Nanobody variants against a DUF5666 domain-containing protein

The target is a DUF5666 domain-containing protein: MSLPNLDRLVATKGTKLVNDTTEVTATIAGIFVLEDTVFTSIKVSGTDAKSTYITTPATAIKAGALITGQGVLFSGVKLTSGSVNLILG

The starting nanobody, numbered sequentially rather than by an antibody scheme, is: EVQLVESGGGLVQPGGSLRLSCAASGFTISDYLMSWVRQAPGKGLEWIGTILPNGGTFYNPSLKSLVTISRDNSKNTLYLQMNSLRAEDTATYYCAAMALITSKGGDELYLYWGQGTTVTVSS

Computed backbone of the complex, before any changes:
């Protein structure tokens, strides 16, 4: 047994720490949650698509979680609270 | 059949160091995101860190200076090195293989868990 396709996560172009509420615009392959985090937005092509990628958007996502759009790269992220590392694509 | 078995726990004095091991069978650990998580008595789960298939690591910022995650792919074994141990590091330590949740993040993080190994930091 194996996890789904990991190619995009292992071919990173670096990471970027986000630990404040400033919106980051970048090409993002994945979002790794470092502290329990509430998102303001997770953008695809400039448009917030948070509810597509988070089952319970108002609830903090637990530290250690990985959020991916598999087949879709995110274009921006903004936090309400918490800390994440963006896996740049 | 997938199995994760933690070992190396025990009693250690404050300021001491300890290395925990997690032997995996039934899957190849370098194909997964592998994590260490701990639970102190009466507390919730606390994520310690994760090693990616490419060897990159992410750590809980509050623990980053105290812990190091590594693996030995030839032994299919994950390690947690802990230094400068304090009483608050007393906990049961688990290794886990992380589910890749491609379109939804959340509470389904871990596919496989070990039974844990207990670390007690006390003088």
């Amino acid at each position: 047994m194996s996890l789904p396709n990991l190619d995009r996560l292992v071919a990173t172009k670096g990471t970027k720490l986000v630990n404040d509420t400033t919106e980051v615009t970048a090409t993002i392959a994945g979002i790794f949650v470092l502290e329990d985090t509430v998102f303001t937005s997770i953008k695809v092509s400039g448009t917030d698509a948070k509810s597509t990628y988070i089952t319970t958007p108002a609830t903090a996502i637990k530290a250690g979680a990985l959020i991916t759009g598999q087949g879709v790269l995110f274009s921006g992220v903004k936090l309400t609270s918490g800390s994440v590392n963006l896996i740049l694509g | 059949e997938v199995q994760l078995v933690e070992s190396g726990g025990g009693l250690v004095q404050p300021g001491g160091s300890l290395r925990l091991s997690c032997a995996a069978s039934g899957f190849t650990i370098s194909d997964y995101l592998m994590s260490w998580v701990r639970q102190a008595p009466g507390k919730g789960l606390e994520w310690i860190g994760t090693i990616l298939p490419n060897g990159g690591t992410f750590y809980n910022p509050s623990l980053k200076s105290l812990v190091t995650i590594s693996r030995d792919n030839s032994k299919n074994t994950l390690y947690l090195q802990m230094n400068s141990l304090r009483a608050e590091d007393t906990a049961t330590y688990y290794c886990a293989a992380m589910a890749l949740i491609t379109s939804k993040g959340g509470d389904e993080l871990y596919l496989y868990w070990g039974q844990g190994t207990t670390v007690t930091v006390s003088s």

All structures and outcomes here are computed predictions, not measurements.

The first candidate carries L100I and I101T in the binder's CDR3. L100 rests against target P4 and L6, while I101 grazes target L66 and T68. Predicted binding after these substitutions is about the same, so the starting design remains the incumbent, the best so far. I100 meets target L6 and L66, perhaps trading one hydrophobic contact for another, and T101 stays peripheral.

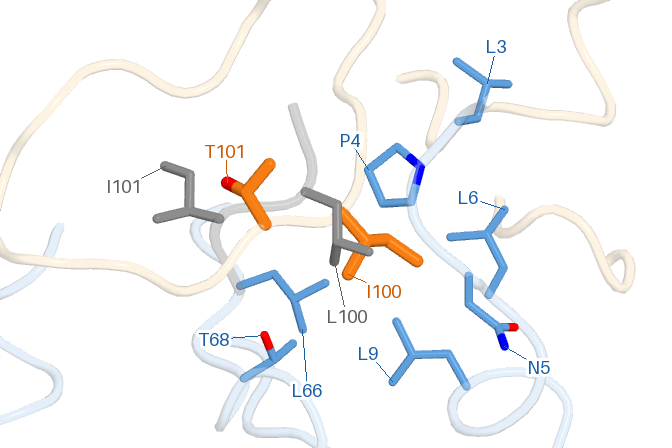
L100I and I101T near target P4, L6, L66 and T68, with old side chains gray, new ones orange and target residues blue. Only one of the repeated predictions is pictured each time, with dashes for its possible hydrogen bonds; the description keeps to bonds found in a majority of the models.

Next come L33M in CDR1 and Y59W in CDR2. L33 lies against target L6 and L66, and Y59 brushes target L34. By the model's reckoning, this variant is a weaker binder than the incumbent, which stays. It cannot be placed reliably on the target, so contacts cannot explain the loss.

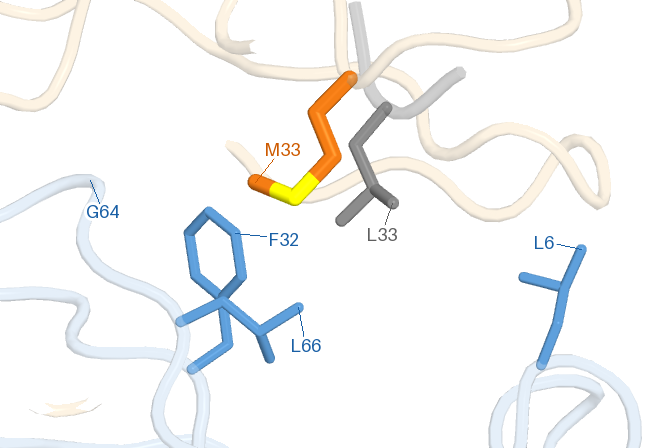
L33M beside target L6, F32, G64 and L66.

F27V in CDR1 is paired with Y112R in CDR3. F27 has no lasting target contact, and Y112 only skims target M1. Against the target, the variant is predicted to perform far worse than the incumbent and is dropped. Its binding position is also uncertain. Either aromatic residue might support the nanobody's own loops, but their effects cannot be separated.

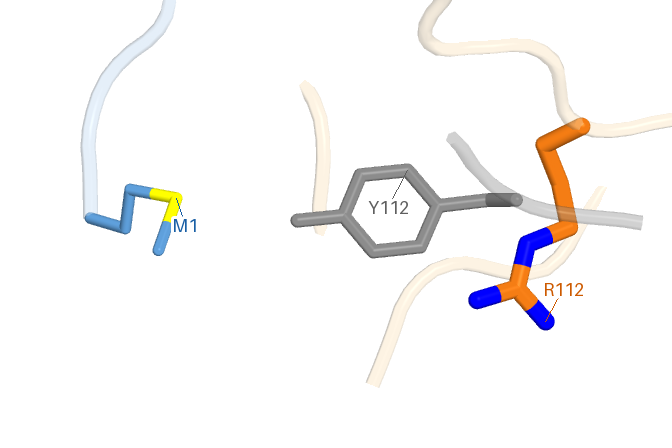
Y112R beside target M1.

The next candidate combines N54Y in CDR2 with S103V in CDR3. N54 sits against target V10, and S103 grazes target Y53 and I54. The model flags the pair as probably tighter than the incumbent, and both substitutions are carried forward. Y54 keeps the contact with target V10, while V103 settles against target Y53. Added nonpolar surface may help at either site.

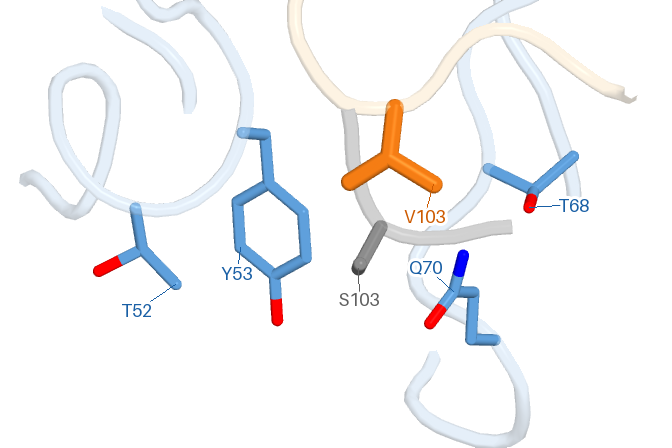
S103V near target T52, Y53, T68 and Q70.

V103I and K104A alter neighbors in CDR3. V103 leans on target Y53, and K104 lightly touches target S51, T52, Y53 and T55. With both in place, modelled binding is about the same as for the incumbent, so neither is kept. I103 only brushes target A65, and A104 skims target T55 and I61, suggesting that contact with target Y53 is dispensable.

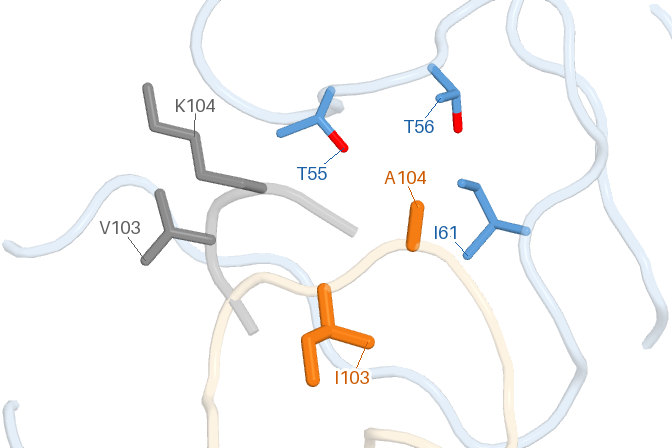
V103I and K104A near target T55, T56 and I61, with the old binder overlaid on the new pose.

E108P replaces a CDR3 glutamate that has no consistent target contact. Once it is in the sequence, affinity is expected to be higher, and this candidate becomes the incumbent. P108 fits against target G64 and A65, while binder L109 gives up its contact with A65. A compact ring plausibly suits these small residues, though stiffening the loop or removing a charge could also contribute.

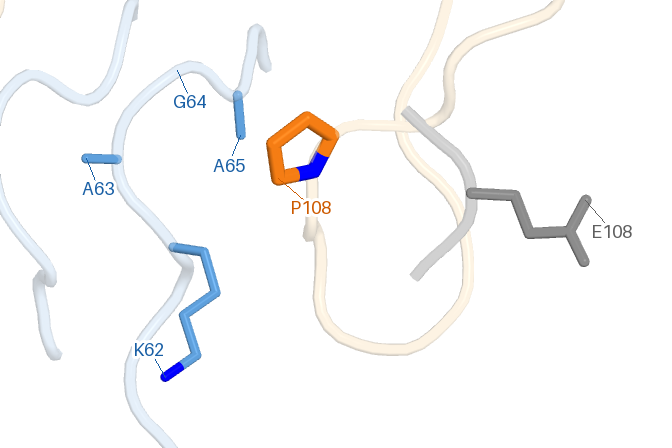
E108P beside target K62, A63, G64 and A65, with the old binder overlaid on the new pose.

G56L in CDR2 and L111D in CDR3 both change residues without a stable target contact. Predicted binding after the pair is stronger, and both join the incumbent. L56 reaches target A11, T15 and I87, whereas D111 stays unengaged. Elsewhere, binder L52 gains contact with target F32, binder Y54 with target L6, and binder I101 with target L3. Leucine covering a largely nonpolar patch is an appealing explanation, but neither substitution is tested alone.

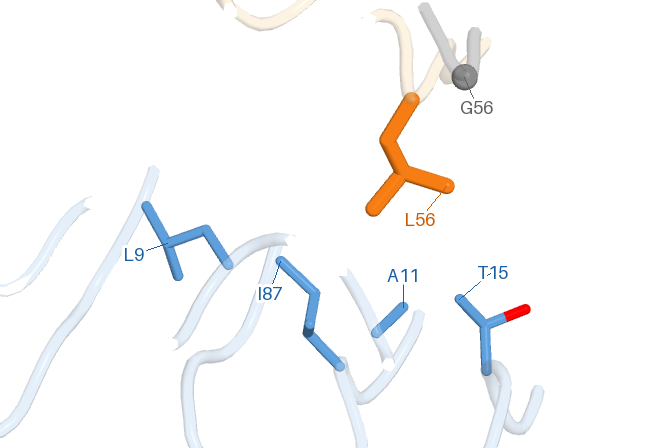
G56L near target L9, A11, T15 and I87.

Y59M in CDR2 comes with P108F in CDR3. Y59 brushes target L34, and P108 now rests on target K62, G64 and A65. By the model's reckoning, this variant is a far weaker binder than the incumbent, and it is set aside. M59 still grazes target L34, but F108 retains only target K62. Binder L52 loses target F32, binder F58 loses target T15, and the backbone hydrogen bond between binder G105 and target T55 disappears. Phenylalanine may be too bulky for proline's place, although Y59M could share the blame.

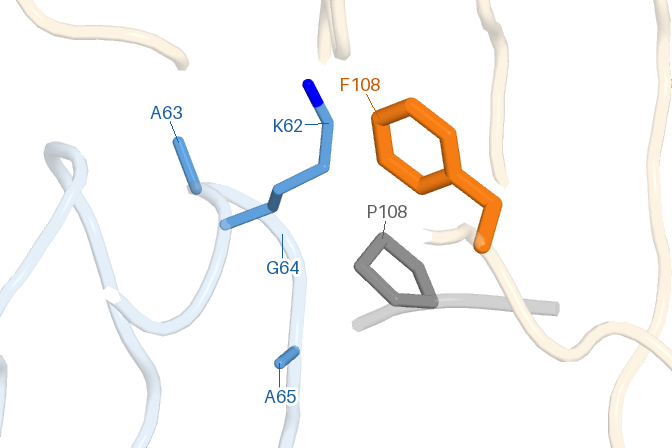
P108F beside target K62, A63, G64 and A65.

Y54N restores the original CDR2 asparagine, removing a tyrosine that lies against target L6 and V10. The variant is predicted to perform on par with the incumbent, which keeps Y54. N54 forms a hydrogen bond to the backbone of target L9, possibly offsetting the lost packing. Tyrosine therefore seems unnecessary in this background.

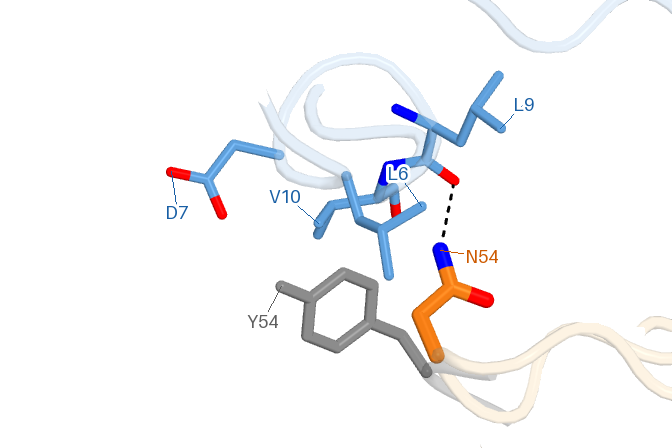
Y54N near target L6, D7, L9 and V10.

L100V shortens a CDR3 side chain that now contacts target L3. It is flagged as probably indistinguishable from the incumbent in predicted binding and is not retained. V100 meets target L6 instead, so the target's neighboring leucines may offer interchangeable hydrophobic partners.

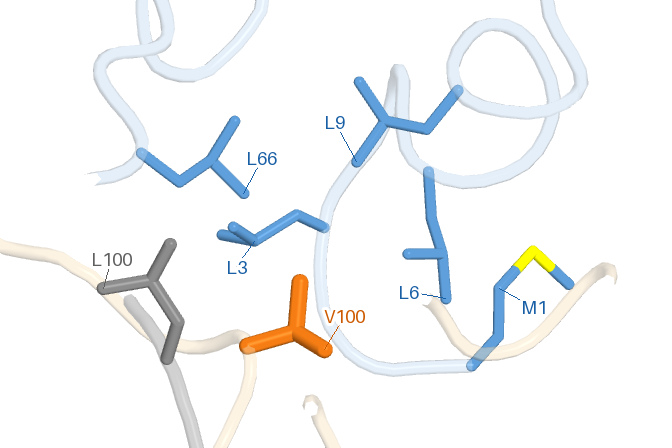
L100V among target L3, L6, L9 and L66.

L33N puts a polar amide in CDR1, where leucine rests on target L66. With it in place, computed binding is about the same as for the incumbent, and L33 stays. N33 only grazes target L66, which suggests that this packing contributes little here.

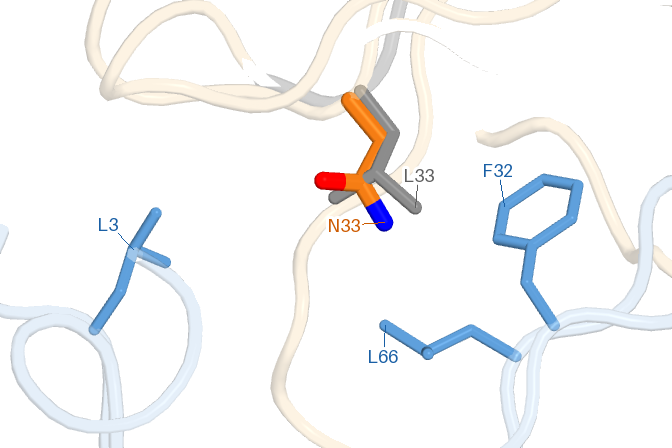
L33N near target L3, F32 and L66.

A99S and K104A both fall in CDR3. A99 has no persistent target contact, and K104 skims target Y53, T55 and Q70. Once they are in the sequence, affinity is expected to be essentially unchanged, and the incumbent stands. S99 remains unengaged, A104 brushes target Y53 and T55, and binder I101 loses target L3. Both candidates containing K104A suggest that the lysine's charge matters little.

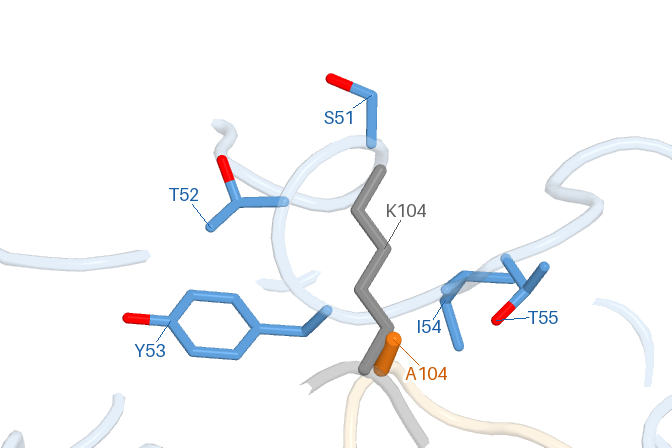
K104A near target S51, T52, Y53 and T55.

F58L in CDR2 accompanies V103H in CDR3. F58 spreads across target T15, F32, L34, N85 and I87, while V103 by now only grazes target Q70. Predicted binding after the pair is about the same, and neither is adopted. L58 retains target F32 and N85, and H103 makes a backbone hydrogen bond with target Q70. That bond might offset the reduced packing, or leucine may simply suffice.

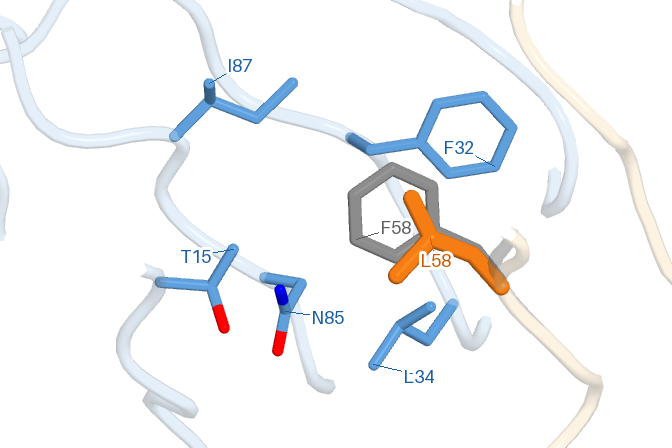
F58L against target T15, F32, L34, N85 and I87.

L100I returns alongside G106T, also in CDR3. L100 contacts target L3, and G106 lightly touches target I61 and A65. By the model's reckoning, the variant is as good a binder as the incumbent, which remains. I100 meets target L6 and L66, T106 skims target T55, I61 and A65, and binder I101 loses target L3. Again the hydrophobic contacts appear exchangeable.

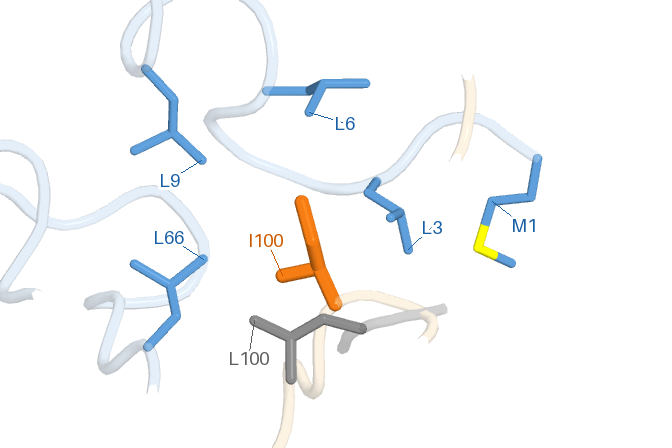
L100I among target L3, L6, L9 and L66.

G106P alone replaces that same glycine at the fringe of target I61 and A65. The variant is predicted to perform worse than the incumbent and is dropped. P106 gains a hydrogen bond between its backbone and that of target K62, but the bonds from binder G105 to target T55 and from binder D107 to target K62 vanish. Since the candidate with threonine here holds level, proline's restricted backbone is a likelier cause than the loss of glycine itself.

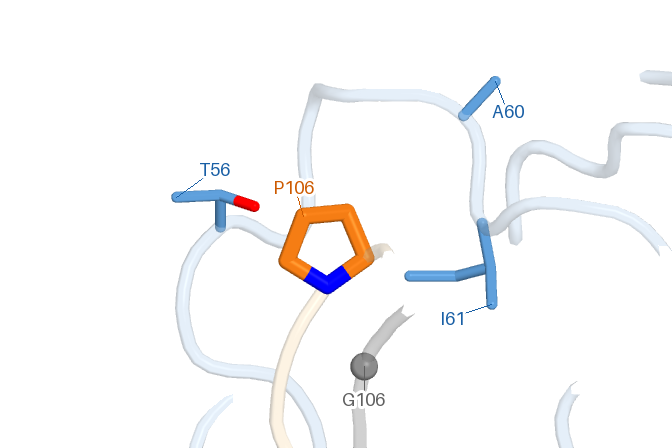
G106P near target T56, A60 and I61.

A99L and I101D add bulk and charge, respectively, to CDR3. A99 lacks a regular target partner, and I101 lies against target L3. The model flags the pair as probably indistinguishable from the incumbent, so neither is kept. L99 reaches target M1, while D101 merely brushes target L66 and Q70. The new hydrophobic contact may compensate for the old one.

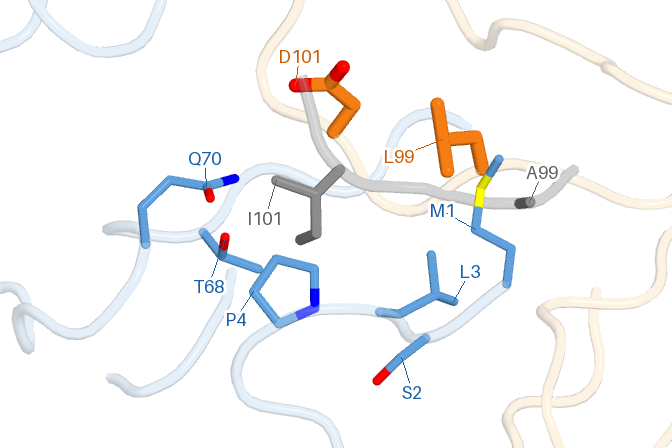
A99L and I101D near target M1, L3, T68 and Q70.

The best design overall carries N54Y, G56L, S103V, E108P and L111D, and is predicted to bind far better than the start, with a confidently modelled interface. Its sequence is: EVQLVESGGGLVQPGGSLRLSCAASGFTISDYLMSWVRQAPGKGLEWIGTILPYGLTFYNPSLKSLVTISRDNSKNTLYLQMNSLRAEDTATYYCAAMALITVKGGDPLYDYWGQGTTVTVSS

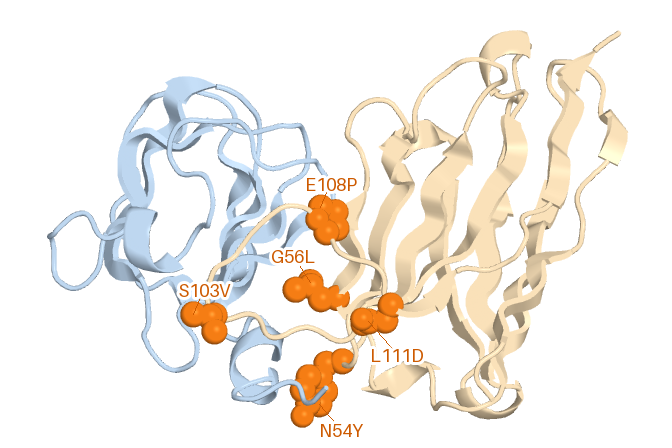
The final complex, with the target pale blue, the binder pale orange and side chains differing from the start as orange spheres.

For this target, the predictions favor hydrophobic coverage of the surface around F32, L34 and I87. Binder W47, T50, L52 and F58 converge on target F32, binder P61 meets target L34 and E35, and binder L56 extends the patch to target A11, T15 and I87. Much of this rests on modelled contacts alone, since the gain with L56 is shared with D111, and a candidate with leucine at binder position 58 holds level.

The clearest preference is for proline at binder position 108, against target K62, G64 and A65, in a loop that lets binder G105 and D107 hydrogen-bond to the backbones of target T55 and K62. Binder position 100 accepts leucine, valine or isoleucine, and positions 33, 54, 99, 101, 103 and 104 tolerate some variation. The predictions argue against proline at binder position 106 and the pair L33M with Y59W, and more strongly against Y59M with P108F and F27V with Y112R.